User: The target is peptidase inhibitor family I36 from Lysobacter.

Target sequence: MKGYFTLVLAAGLGLAALPSAAQDCTVYQHRDYQGAHWGLGAGERLAGLRDPGINQTCSHSDCQIHWKADWNDQISSFRVRSGCTVTLSEHIDGSRIPPRGYGAHFRSNKSYRYVGSRWNDKASLVECACRN

Starting binder: DERDLFRNPSPRQQRALRRLAARVEREYRARGQRLRFVGELNAERLGLLAIYLFDYVPEAREAVRRIFAQ

Backbone model:
């Protein structure tokens, strides 16, 4: 289950883990890690589909369509945890499950306070991958 | 734009869209894929759902068109 909704499971040694830390990669709508954000764990994807208010998240082939804030062409900065890589794709084939990116790609194993003018507000798909 | 027709579905169209969404979810599951429409599907979100199905689910495109042609 995604970590957004599980902060602390219970008191006890077996519950010291923080399952809400789907933060291997985090994308932000403004520069300098500001604005609306979305945390991704390894193997997860966030797609902003063309029409405002239609977003898709996937963990492998388990996908959900969300009707919240627009994520298409909105990413300006991102954080990446050590051992992980963010891949941004310019375009998306949203009819595939999971969706597939195409066009130009921006791939980084380092955090960016600003993705640069070429990539600012251009990505339609974000993928997070981490070493085992 | 044909999608403008989808943005304000009538109560009858809303019921039809809910049935179509459930069918699409079942068809994806039968293929080993899960595609779920999350949250309460009020009238506005059902309009967005119709747009999604029309644009991104080829096998549902004609069904969406039929719902709004009546």
């Amino acid at each position: 289950m995604k970590g957004y909704f599980t902060l602390v499971l219970a008191a006890g040694l077996g519950l010291a883990a923080l399952p809400s830390a789907a933060q291997d990669c985090t994308v932000y709508q403004h520069r300098d890690y500001q604005g609306a954000h979305w945390g991704l764990g390894a193997g997860e994807r966030l797609a902003g589909l063309r029409d405002p208010g239609i977003n898709q998240t996937c963990s492998h082939s388990d996908c959900q369509i969300h009707w919240k804030a627009d994520w298409n062409d909105q990413i300006s900065s991102f954080r990446v945890r050590s051992g992980c890589t963010v891949t941004l794709s310019e375009h998306i084939d949203g009819s595939r499950i999971p969706p597939r990116g195409y066009g130009a790609h921006f791939r980084s194993n380092k955090s960016y306070r600003y993705v640069g003018s070429r990539w600012n507000d251009k990505a339609s798909l974000v993928e997070c991958a981490c070493r085992n | 734009d044909e999608r403008d027709l989808f943005r304000n579905p009538s109560p009858r169209q809303q019921r039809a869209l809910r049935r179509l969404a459930a069918r699409v979810e079942r068809e994806y599951r039968a293929r080993g894929q899960r595609l779920r429409f999350v949250g309460e599907l009020n009238a506005e979100r059902l309009g967005l759902l119709a747009i999604y199905l029309f644009d991104y689910v080829p096998e549902a495109r004609e069904a969406v068109r039929r719902i709004f042609a009546q």

All structures and effects on binding here are computed predictions, untested by experiment.

Categorise binder mutation R36P: affinity-enhancing, affinity-reducing or affinity-neutral.

Reply: Strongly affinity-reducing, by prediction. Binder R36 pairs its backbone with target C63 and I65 and rests against Q64. The mutant has no reliable pose, probably because proline lacks the amide hydrogen that strand pairing needs. The starting binder remains the current lead.

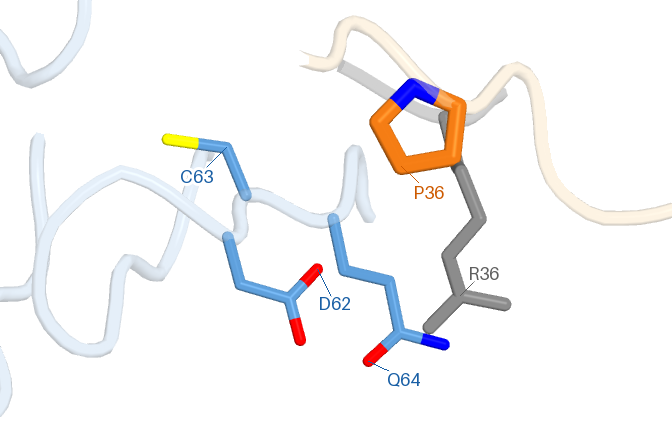
R36P near target D62, C63 and Q64, with the old side chain gray, the new orange and target residues blue. Dashes in these pictures mark polar contacts in a single prediction; a bond that most other predictions lack is treated as absent in the text.

User: Does F37I+L48Y retain, exceed or fall short of the current lead's binding?

Reply: It is predicted to fall short. Binder F37 touches target I65 and W67, while binder L48 touches target I54 and W67. Reshaping this hydrophobic cluster may spoil its fit, but the mutant's placement is uncertain and neither mutation can be singled out.

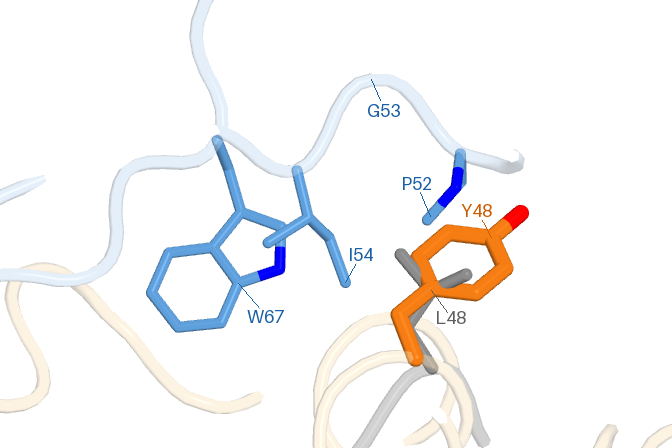
L48Y near target P52, I54 and W67.

User: Does L35F lose or gain affinity?

Reply: It loses predicted affinity. L35, on the binder's strand, nestles against target C63 and I65. A phenyl ring may be too bulky there, though no dependable pose confirms this.

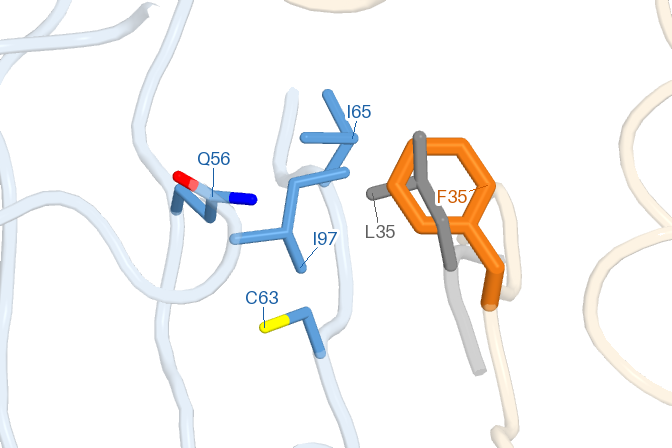
L35F near target C63, I65 and I97.

User: Is binding lost with L35M+L48F?

Reply: Yes, modelled binding declines. The leucines contact target C63, I65, I54 and W67, and their replacements yield no convincing complex. Both remain hydrophobic, which suggests that shape matters too.

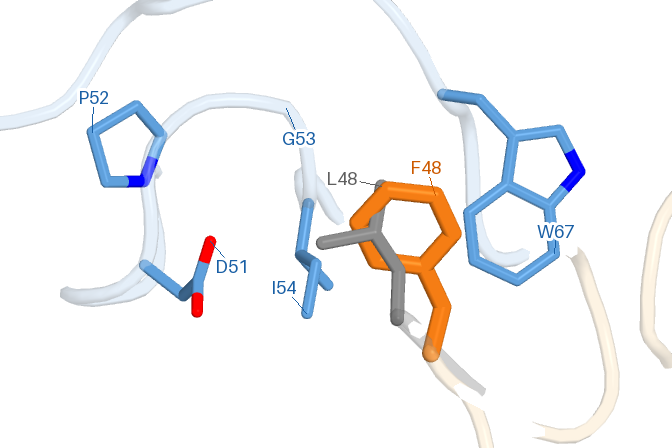
L48F near target P52, I54 and W67.

User: Does R34H+I51W improve affinity?

Reply: No, predicted affinity drops. Binder R34 forms a salt bridge with target D62, and I51, in the binder's third helix, meets target D51 and I54. With the mutant's pose unresolved, the cause stays open.

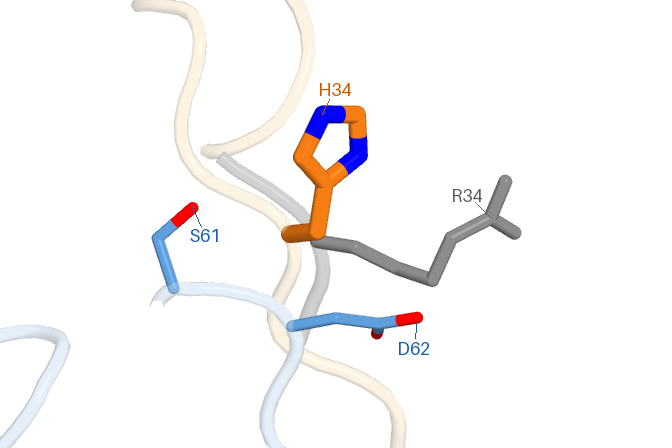
R34H near target S61 and D62.

User: Hypothetically, would Q33R make binding worse or better?

Reply: Far better, by prediction. This binder loop residue keeps its hydrogen bond to the backbone of target I97 but stops packing against it, while binder L48 and I51 gain contact with target P52. A positive charge may suit nearby target D62. This mutant becomes the current lead.

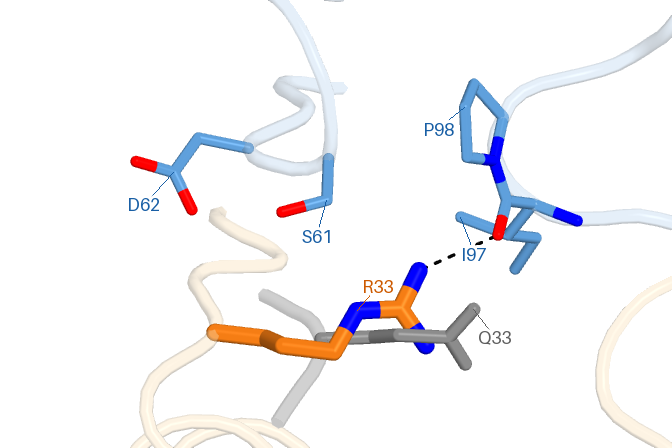
Q33R near target D62, I97 and P98.

User: How would you categorise V38S?

Reply: As affinity-reducing in the prediction. Serine keeps this binder loop's contacts with target Q64, I65 and W67 and adds a hydrogen bond to the I65 backbone. Losses elsewhere may outweigh that: binder L48 and I51 leave target P52, and binder R3 loses its salt bridge to target D51.

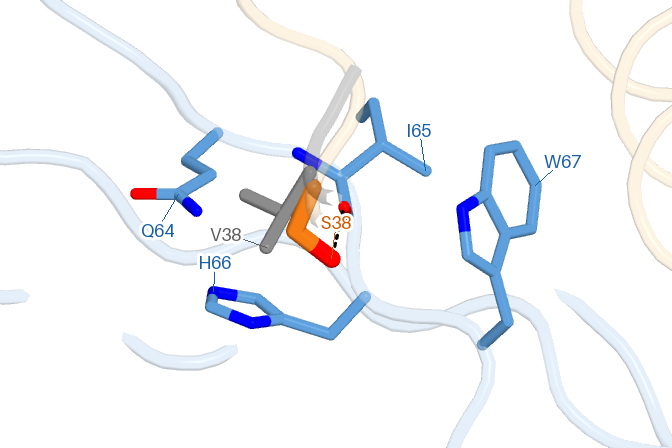
V38S near target Q64, I65 and W67.

User: Does R3P+R34F match, exceed or fall short of the current lead?

Reply: It falls far short in computed binding, with no trustworthy pose. Proline removes the charge that binder R3 offers target D51 and may disturb the first helix, while phenylalanine puts a nonpolar ring beside target D62. Either could contribute.

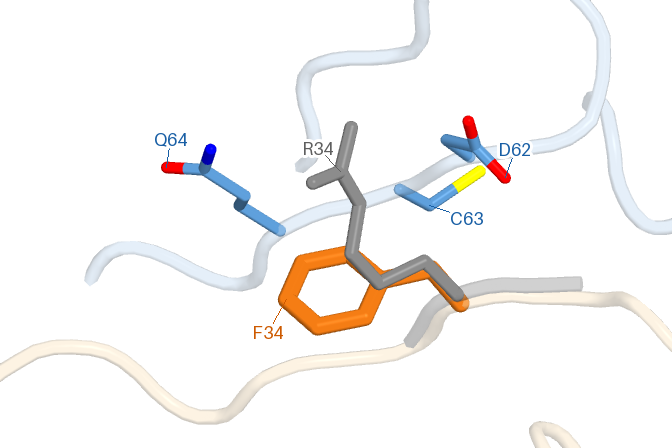
R34F near target D62, C63 and Q64.

User: Does Y28A+R33L gain or lose affinity?

Reply: It is expected to lose a great deal. Binder Y28 only grazes target I97, whereas binder R33 hydrogen-bonds to that residue's backbone, which a leucine side chain cannot do. The mutant cannot be placed reliably, and the two effects are not separated.

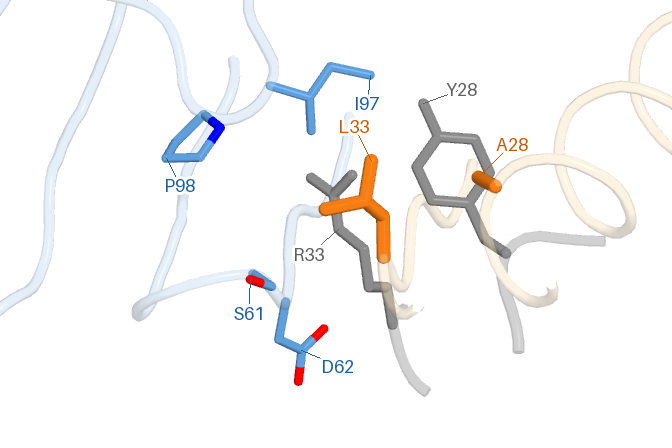
R33L and Y28A near target D62, I97 and P98.

User: Is binding lost with R33E?

Reply: Yes, predicted binding declines sharply. Glutamate lies against target I97 without the hydrogen bond, and binder Y52 loses its bond to target Q56. Arginine outdoes both glutamine and glutamate, consistent with a preference for positive charge here.

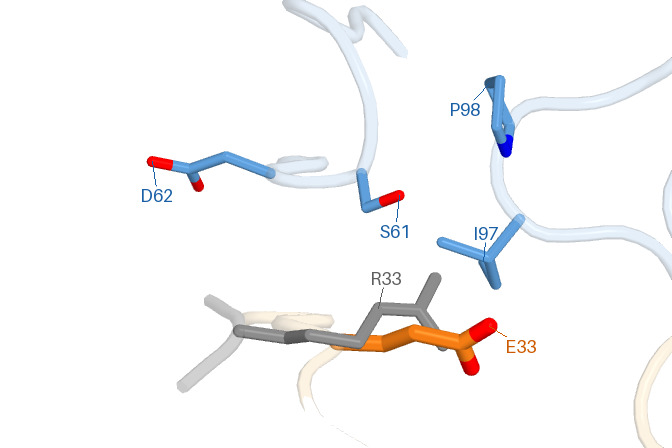
R33E near target D62 and I97.

User: Does L5R+V38P improve affinity?

Reply: Yes, modelled affinity improves. Binder position 5 has no lasting target contact before or after. Proline keeps the contacts with target Q64 and W67 but gives up backbone pairing with I65. Binder Y52 gains packing against target Q56, while binder L35 leaves target I65. Proline may stiffen the loop in a useful shape. Both mutations enter the current lead.

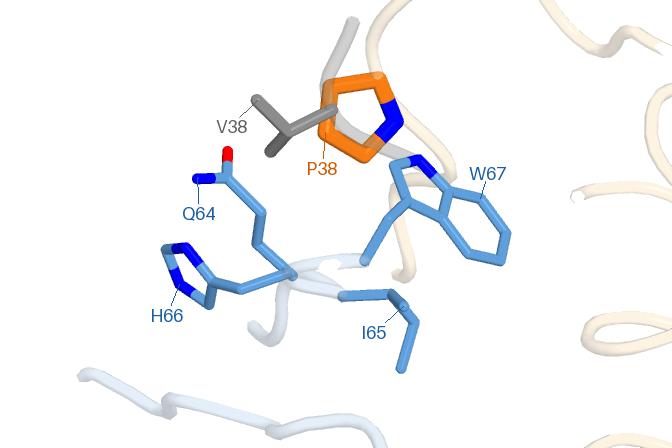
V38P near target Q64, I65 and W67.

User: Would P38S make binding worse or better?

Reply: Worse, by prediction. Serine keeps the contacts with target Q64 and W67 and even adds a hydrogen bond to Q64. A looser loop may cost more than that bond returns.

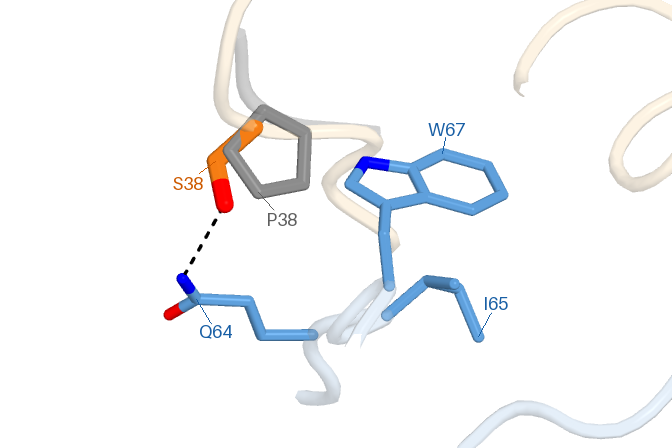
P38S near target Q64, I65 and W67.

User: Categorise the effect of P38S+I51L.

Reply: Affinity-reducing, as modelled. Serine restores backbone pairing with target I65, but binder L51 leaves target P52 and only brushes D51 and I54. Binder Y52 also loses target Q56. Serine alone is already unfavorable, so leucine's share is unclear.

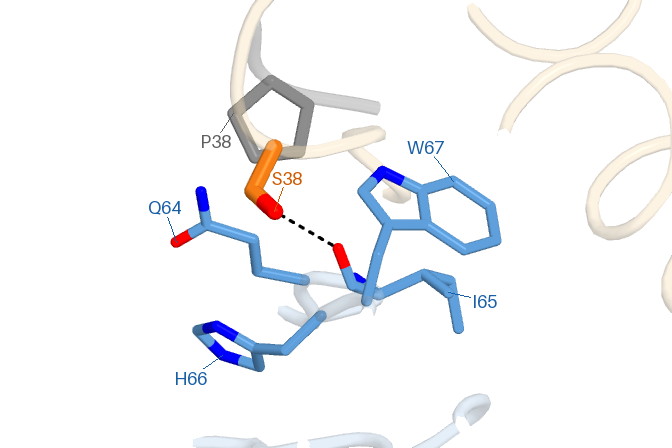
P38S near target Q64, I65, H66 and W67.

User: Does P38V retain, exceed or fall short of the current lead's binding?

Reply: It is predicted to fall far short. Valine makes the same contacts with target Q64 and W67, so these do not explain the drop. Because binder R5 stays in place, this reversal points to proline as the source of the earlier gain.

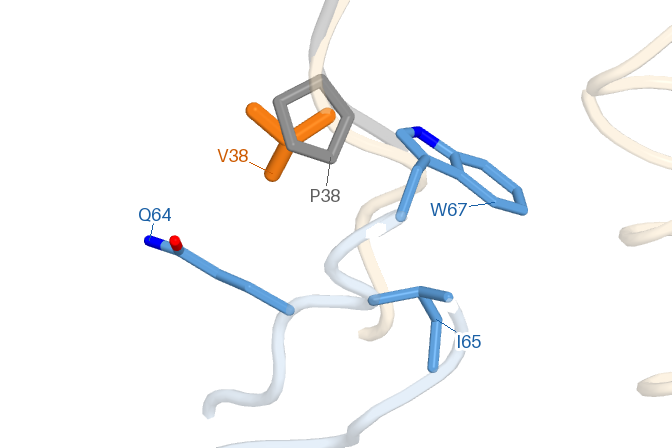
P38V near target Q64, I65 and W67.

User: Does R45F+Y52S lose or gain affinity?

Reply: It loses heavily in the prediction, and no clear pose emerges. Binder R45 leans on target W67, while binder Y52 spans target L49, I54, Q56 and I65. Serine probably leaves that patch uncovered, though R45F may also contribute.

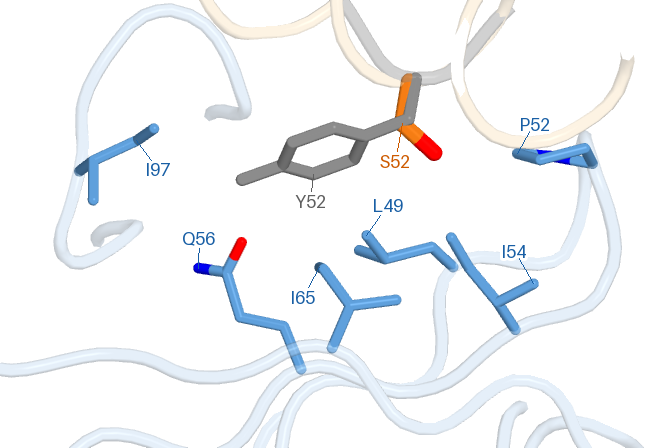
Y52S, laid onto the earlier design's pose, near target L49, I54, Q56 and I65.

User: Is binding lost with L35P+P38E?

Reply: Yes, computed binding declines steeply. Binder position 35 shifts from target C63 to I97, and binder L48 loses target I54, although glutamate adds contacts with target I65, H66 and W67. Putting proline into the strand and removing it from the loop could both hurt.

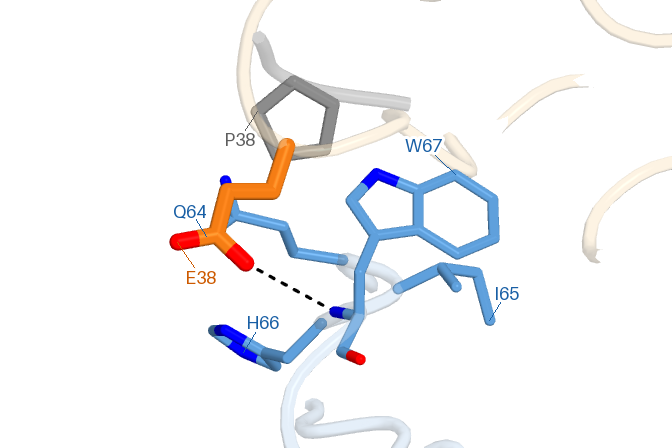
P38E near target I65, H66 and W67.

User: Does R34A+F54Y improve affinity?

Reply: Yes, predicted affinity improves. Alanine keeps the backbone bonds to target D62 and C63 and still touches D62, so the long arginine appears dispensable. Binder position 54 makes no persistent target contact either way. The contacts do not explain the gain, and both mutations join the current lead.

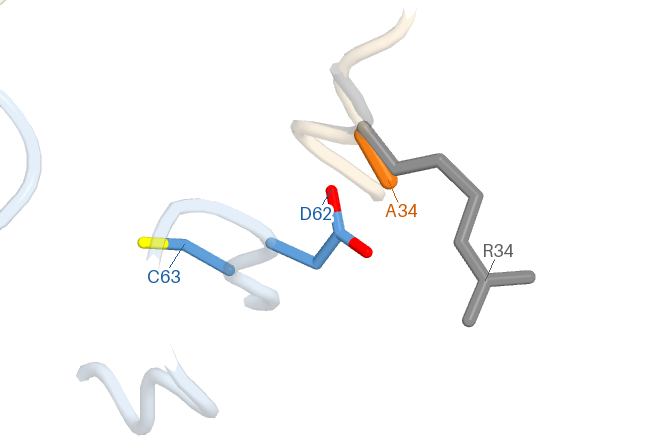
R34A near target D62 and C63.

User: Would A34E+R36Y make binding worse or better?

Reply: Worse, as modelled. The strand pairing survives, but tyrosine lacks the hydrogen bond that binder R36 makes to target Q64, and glutamate brings a like charge beside target D62. Either might account for the decline.

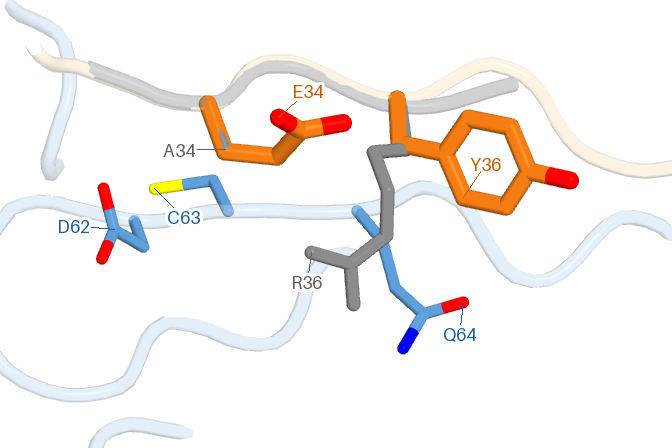
R36Y and A34E near target D62, C63 and Q64.

User: Categorise A22P: affinity-enhancing, affinity-reducing or affinity-neutral.

Reply: About affinity-neutral, by prediction. This position in the binder's second helix has no stable target contact with either residue. Proline often strains helices, but no clear penalty appears here. The mutation is not carried forward.

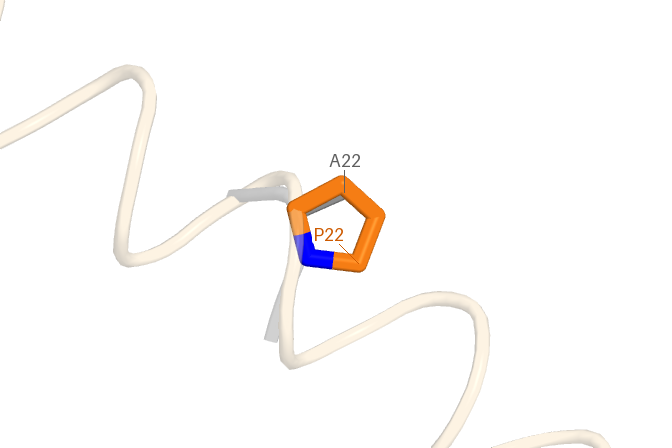
A22P, with no target residue close enough to draw.

User: Which design is best overall, and what does this target want from a binder?

Reply: The best carries L5R+Q33R+R34A+V38P+F54Y and is predicted to bind far better than the start, with a confidently modelled interface.

Its sequence: DERDRFRNPSPRQQRALRRLAARVEREYRARGRALRFPGELNAERLGLLAIYLYDYVPEAREAVRRIFAQ

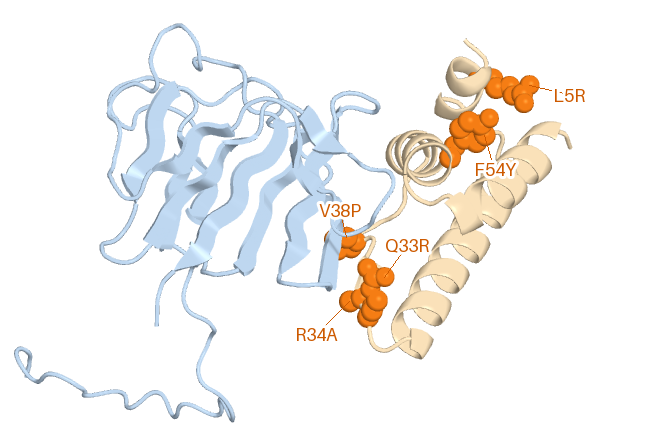
The final complex, with the target pale blue, the binder pale orange and side chains that differ from the start as orange spheres.

The predictions favor a binder strand at positions 34 to 36 whose backbone pairs with target D62, C63 and I65. Alanine suffices at 34, leucine is preferred at 35, and arginine at 36 also reaches target Q64. On either side of the strand, the best-supported choices are arginine at 33, bonding to the backbone of target I97, and proline at 38, beside target W67.

They also favor keeping the binder's hydrophobic face: F37 against target I65; L41, L48, L49 and the R45 side chain around target W67; I51 against target P52; and Y52 across target L49, I54, Q56 and I65. Support here is less direct, since these positions change only in pairs or not at all.

The predictions argue against proline at binder position 36, phenylalanine at 35, glutamate at 33, and serine or valine at 38. Paired mutations also cast doubt on aromatics at 48 and a small residue at 52. An extra hydrogen bond is not enough by itself to improve predicted binding.